Engineer: How does a small helical binder grip a patch made mostly of loops, where aromatic rings lie among charged side chains? Burying a ring is favorable, but burying an unpaired charge is costly. The target is formate hydrogenlyase regulatory protein HycA, from Actinomycetes.

Target sequence: MRLPDVIPIKYEPDYRTGRIGRHAGGQFFADITGAYQEGVRPGRDWRNQQRIYAVLHLFDEIGHHTGSNLRFTGFRGDSPAAVEAAEQVLSNWLAGLDAVTNCSIGIRPFRVDFDNVVFGLIDETTDDPDEGHGGPWAELYPQRLGFYEPWNGEYDT

Starting minibinder: GYSKKTVFRLLRVYEQAGIPIDEENERIIEIMVQLRFLKLPKKEKNELVDELVRKVKARYPELAEEVDKALNQ

A model of the two together, with the target as the first chain:
């Protein structure tokens, strides 16, 4: 079993996918998220290890990734300032899109490495009983949203 | 073992309860952050969840019922 070519993501304004949809150039996925650099294991000082990012991923109308805007705005320990800065950055980026409508999207897996952080929708399908999820699995990083059968856009967190 | 949804429900119980970020809760908070953000091997995830449940019940016995409800959904 393997992933479908296009992974639906449901528009959920009251949960984790509230800033996604379409614009004149295709589809978008926007978020503000915490992340850790690869190899970092959060410990006692986790608030000063967790980086805050403004995120805007762009896709064409058939779900191919066409680009991303990514900005580190401070650590979780700098909140609320770090989050407020990320909101402002993201607001400015979204203002640059024409004809924005929030709705469910369909995108293909993609990966962007930035600041030693992995961003993207990545095929995590495995037959390993200790790591597997009982079927094909796509996971959105760094947010850790998991997508699975029957591919209706719903996700686990 | 614990599903990703079960872990999510547990973390929400603790967050909604407002467990303080202080020295006495340092290990509890550390486990919560690791469970939320790390891709952990199944064995380590299960051990961390078990430790989290024990520590929270010992320190916040008033949450024990909500914790058990989250585990058994």
């Amino acid at each position: 079993m393997r992933l479908p070519d296009v992974i639906p993501i449901k528009y959920e304004p009251d949960y984790r996918t509230g800033r996604i949809g379409r614009h004149a150039g295709g589809q978008f996925f926007a978020d503000i998220t915490g992340a850790y650099q690869e190899g970092v294991r959060p410990g006692r000082d986790w608030r000063n290890q967790q980086r805050i990012y403004a995120v805007l991923h762009l896709f064409d109308e058939i779900g191919h990734h066409t680009g991303s805007n990514l900005r580190f705005t401070g650590f979780r320990g700098d909140s609320p300032a770090a989050v407020e800065a990320a909101e402002q950055v993201l607001s400015n980026w979204l203002a640059g899109l024409d004809a924005v409508t929030n709705c469910s999207i369909g995108i293909r897996p993609f990966r962007v490495d930035f600041d030693n952080v992995v961003f993207g929708l990545i095929d995590e399908t495995t037959d390993d009983p200790d790591e597997g999820h009982g079927g094909p699995w796509a996971e959105l990083y760094p947010q850790r949203l998991g997508f699975y059968e029957p591919w209706n856009g719903e996700y686990d967190t | 073992g614990y599903s990703k949804k079960t872990v999510f429900r547990l973390l929400r119980v603790y967050e909604q309860a407002g467990i303080p970020i202080d020295e006495e809760n340092e290990r509890i908070i550390e486990i919560m952050v690791q469970l939320r953000f790390l891709k952990l091997p199944k064995k380590e995830k299960n051990e961390l969840v078990d430790e989290l449940v024990r520590k929270v019940k010992a320190r916040y016995p008033e949450l024990a019922e909500e914790v058990d409800k989250a585990l058994n959904q």

Analyst: All structures and binding outcomes here are computed rather than measured. At the start, the binder's helix 2 rests against target Y36, P42 and W46, while helix 1 reaches target Y15, E139 and T157. This design is our first reference.

Engineer: The first candidate is K45->R, in binder helix 3. What happens?

Analyst: Predicted binding is about the same, so the reference stays. Neither side chain keeps a steady contact with the target.

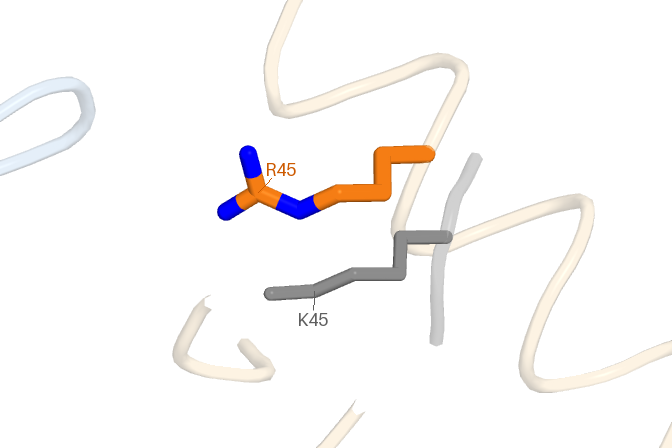
K45->R, with the old side chain gray and the new one orange; target residues, blue in other close-ups, are too distant to draw. The close-ups each come from a single predicted structure, whose polar contacts are dashed; the text follows the consensus of the predictions, so the two can differ.

Engineer: What about V33->R in helix 2, with K39->R in the following loop?

Analyst: The pair is expected to hurt and is dropped. V33 nestles against target Y36, P42 and W46, and K39 forms a salt bridge with target E124. The candidate cannot be placed reliably, so its contacts are unknown, though a long, charged arginine probably suits valine's nonpolar niche poorly.

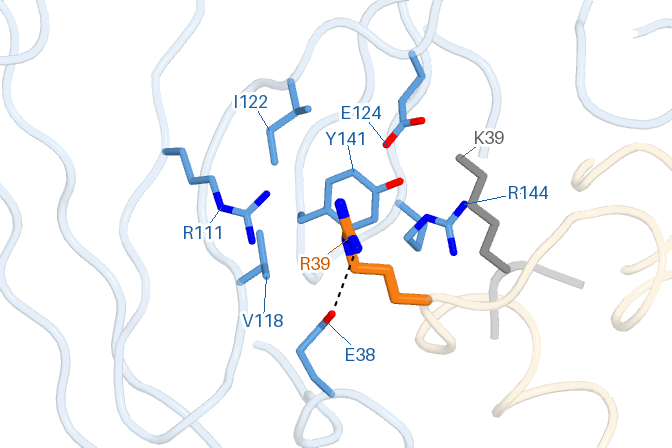
K39->R, with target residues including E124, Y141 and R144.

Engineer: And E15->D in helix 1, with the loop swaps P20->E and K39->N?

Analyst: They make little predicted difference, and none is kept. Binder positions 15 and 20 have no lasting contact before or after. N39 trades the salt bridge for hydrogen bonds to target Y141 and R144, while binder Q34 loses one to target R41. These changes may cancel.

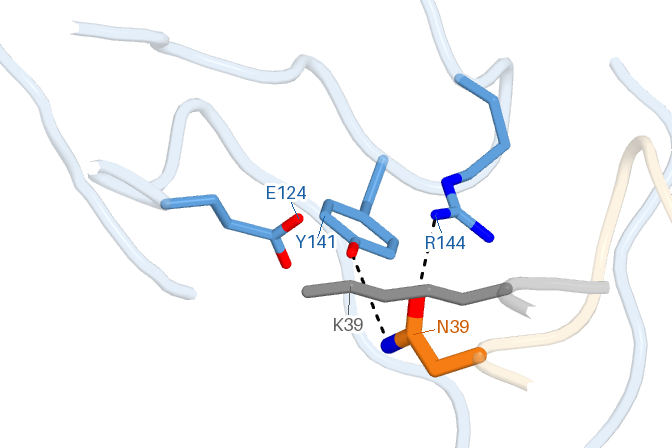
K39->N, with target E124, Y141 and R144.

Engineer: Suppose helix 2 takes V33->W and F37->V, and the loop takes P41->Y.

Analyst: That candidate is predicted to bind far worse. In the reference, F37 lies against target Y36 and Q50, and P41 grazes target E131. No trustworthy arrangement emerges afterward. Crowding at 33 and a missing ring at 37 are plausible causes, but neither is isolated.

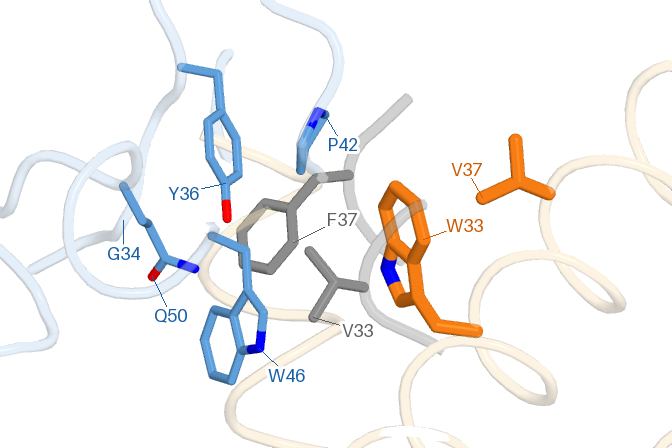
F37->V and V33->W laid onto the earlier pose, with target Y36, P42, W46 and Q50.

Engineer: How do E30->S and F37->S in helix 2 fare with K39->Y?

Analyst: They are expected to hurt, so the starting design stands. The model is unsure where this binder sits. E30 originally touches target G43, and two small serines presumably leave helix 2 less surface to bury.

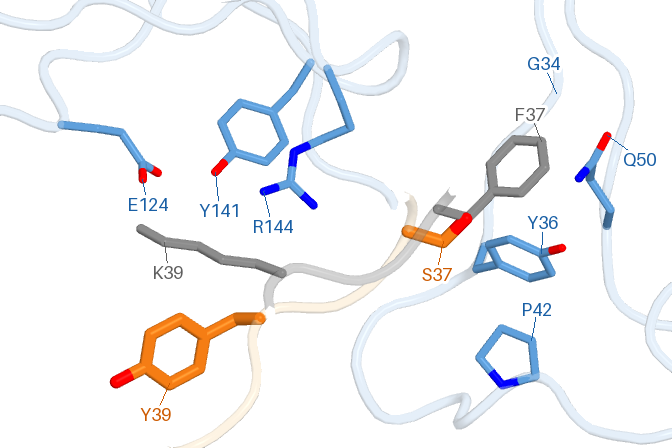
F37->S and K39->Y, with target residues including Y36, Q50 and E124.

Engineer: What of the loop swaps I21->E and L38->M, plus N72->S in helix 4?

Analyst: This candidate is predicted to bind better and becomes the reference. Where I21 merely leans on target R47, E21 forms a salt bridge with it. M38 covers target R41 and P42 as leucine does, but without the backbone hydrogen bond to target R144. Position 72 stays out of the interface. The new charge pair is an appealing explanation, though the swaps share the credit.

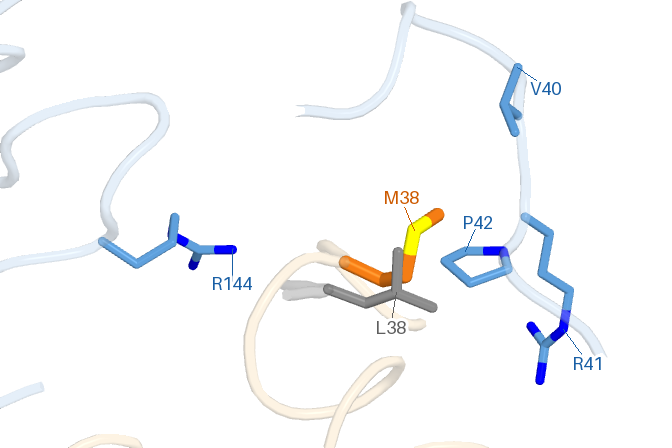
L38->M, with target V40, R41, P42 and R144.

Engineer: And E30->L alone?

Analyst: It is expected to help and is carried forward. In the reference, glutamate touches target G43 and R44, whereas leucine meets target P42, G43 and W46. It likely extends the hydrophobic patch around binder V33, one helical turn away, and sheds water more cheaply than a carboxylate.

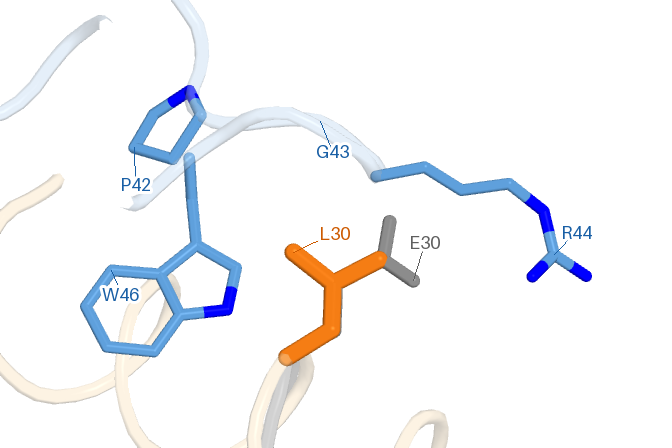
E30->L, with target P42, G43, R44 and W46.

Engineer: What does M38->W do in the loop?

Analyst: Predicted binding gets worse, so methionine stays. Tryptophan leaves target R41 and P42 and only brushes target R144. Helix 1 gains contacts, but binder F37 loses target Q50. The rigid double ring may be unable to follow a surface that flexible methionine fits.

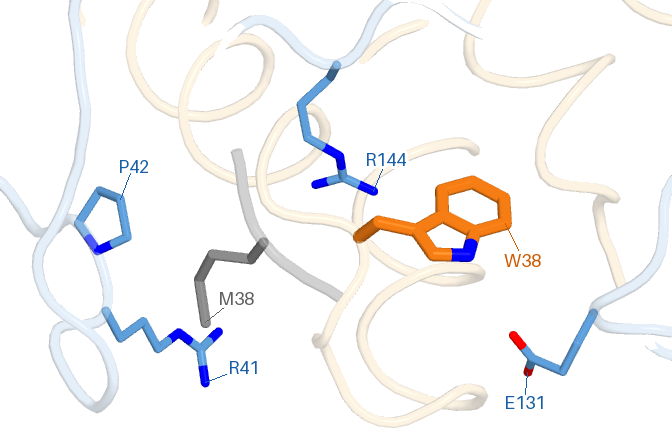
M38->W, with target R41, P42, E131 and R144.

Engineer: How about I29->V with L30->R, both in helix 2?

Analyst: Together they are expected to hurt, and neither is kept. V29 still touches target W46. R30 gives up target P42 and W46 and lies along target G43 and R44, bringing positive charges together. Lost packing and repulsion probably outweigh binder E26's new salt bridge to target R44, which only replaces its bridge to R47. The smaller valine could also contribute.

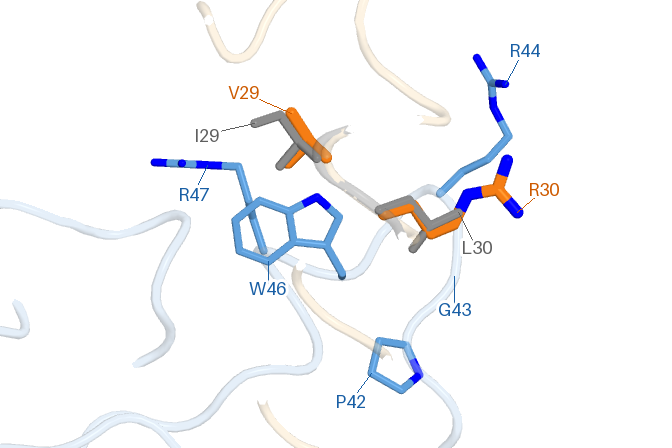
L30->R and I29->V, with target P42, G43, R44, W46 and R47.

Engineer: Next come Q16->K in helix 1 and R36->K in helix 2.

Analyst: The pair is predicted to bind better, and both enter the reference. K16 reaches target Y15, where glutamine has no steady partner. K36 remains near the positive charge of target R16, but adds packing and a backbone hydrogen bond with target R144, plus a hydrogen bond to target T157. Lysine's smaller tip may fit more easily, although either swap could drive the gain.

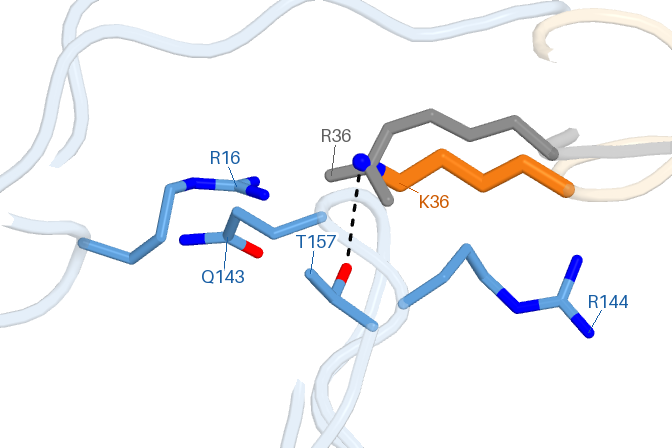
R36->K, with target R16, Q143, R144 and T157.

Engineer: What does E15->D do by itself in this reference?

Analyst: Essentially no change is predicted, and glutamate stays. Binder E15 now hydrogen-bonds to target Y15 and forms a salt bridge with target R16. Aspartate preserves both, so the acid's length seems unimportant.

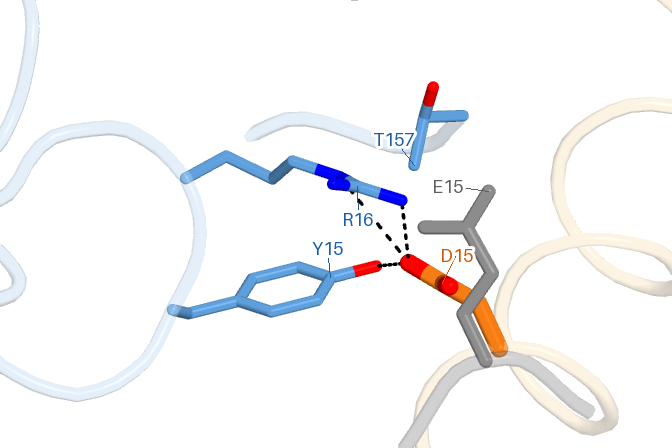
E15->D, with target Y15, R16 and T157.

Engineer: And E15->F?

Analyst: That swap is expected to help and joins the reference. Phenylalanine surrenders both polar interactions and settles against target Y15 and T157. Burying a ring beside a tyrosine may be worth more than polar pairings that must compete with water.

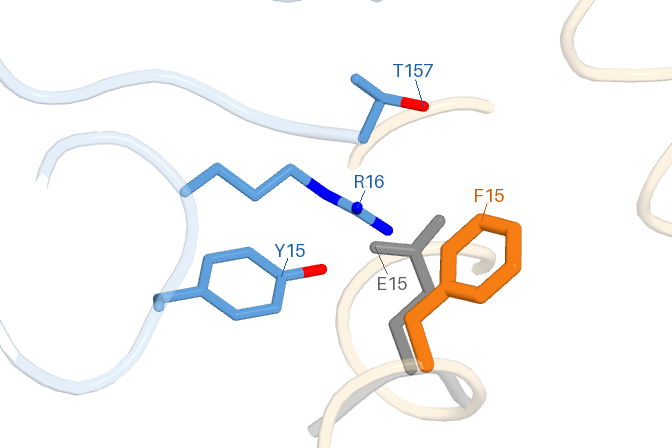
E15->F, with target Y15, R16 and T157.

Engineer: Next door, what follows from K16->I?

Analyst: The candidate is predicted to bind far worse, so lysine stays. In the current reference, K16 lies against target Y15 and forms a salt bridge with target E12. Isoleucine holds neither, and binder K5 and F8 lose touch with target W137. This position appears to need both reach and positive charge.

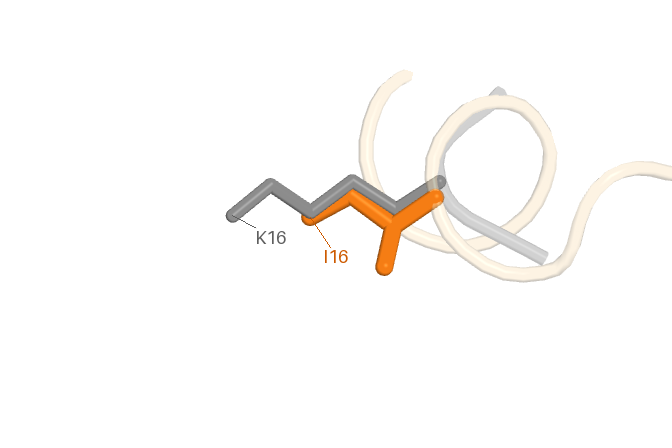
K16->I, with the old binder laid onto the new pose and no target residue near enough to draw.

Engineer: Take L11->F and F15->N in helix 1, together with M38->F.

Analyst: They are expected to hurt greatly and are discarded. F11 makes fuller contact with target T157, and F38 keeps target R41 and P42 while adding V40. N15, however, exchanges the ring's packing for a hydrogen bond to the target T157 backbone, and binder R12 loses its salt bridge to target E12. A loosened helix 1 may be responsible, but no single swap can be blamed.

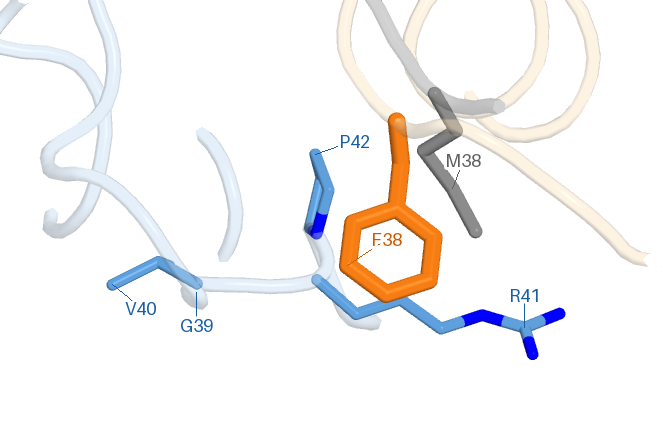
M38->F, with target G39, V40, R41 and P42.

Engineer: What about K5->A in helix 1, with V33->M and F37->R?

Analyst: Far worse binding is predicted, leaving the reference unchanged. A5 no longer reaches target Y148, M33 loses target Y36, and binder L30 slips off target W46. R37 still touches target Y36 but puts its charge near target R144. Any of these could matter.

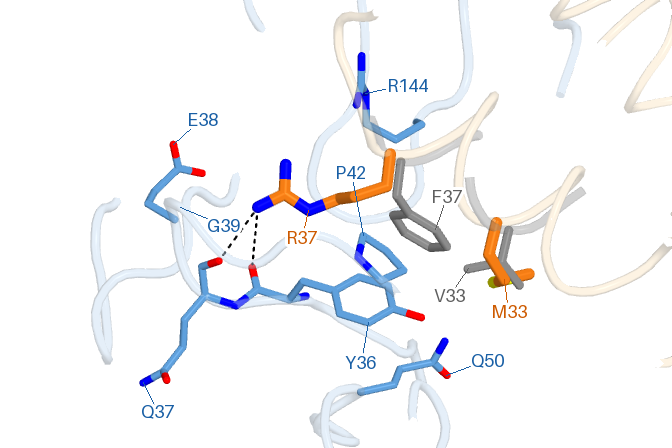
F37->R and V33->M, with target residues including Y36, P42 and R144.

Engineer: And F37->Y?

Analyst: It is predicted to bind about equally well, so phenylalanine stays. Both residues sit against target Y36 and R144 and make the backbone hydrogen bond to R144. The hydroxyl seems to add little.

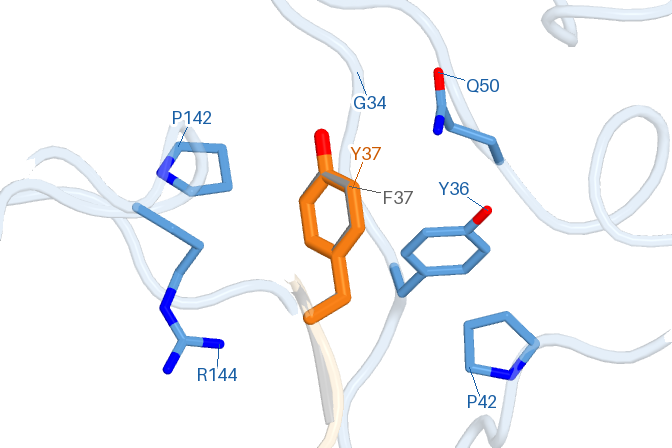
F37->Y, with target residues including Y36, Q50 and R144.

Engineer: Which design comes out best overall?

Analyst: The current reference, carrying E15->F, Q16->K, I21->E, E30->L, R36->K, L38->M and N72->S. It is predicted to bind far better than the start, with a confidently modelled interface.

Final sequence: GYSKKTVFRLLRVYFKAGIPEDEENERIILIMVQLKFMKLPKKEKNELVDELVRKVKARYPELAEEVDKALSQ

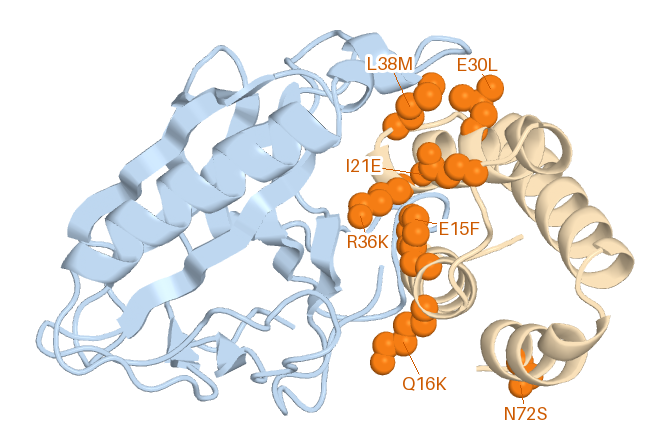
The final complex, with the target pale blue, the binder pale orange and the changed side chains as orange spheres.

Engineer: So what does this target want from a binder?

Analyst: The predictions favor two packed patches edged with complementary charges. On binder helix 1, they favor an aromatic ring at 15 beside target Y15 and T157, and lysine at 16 reaching target E12, each supported by a single swap. Binder K5, F8 and R12 extend that face across target W137 and D156.

On helix 2, they favor leucine at 30 against target W46, compact valine at 33, and phenylalanine or tyrosine at 37 against target Y36. Methionine suits loop position 38, over target R41 and P42. The case for V33, for K36 and for an acid at 21 facing target R47 rests on combined swaps, so it is less certain.

The predictions argue against isoleucine at 16 and tryptophan at 38. More tentatively, they disfavor enlarging 33, removing the ring at 37, or placing arginine at 30 or 37 beside the target's own arginines.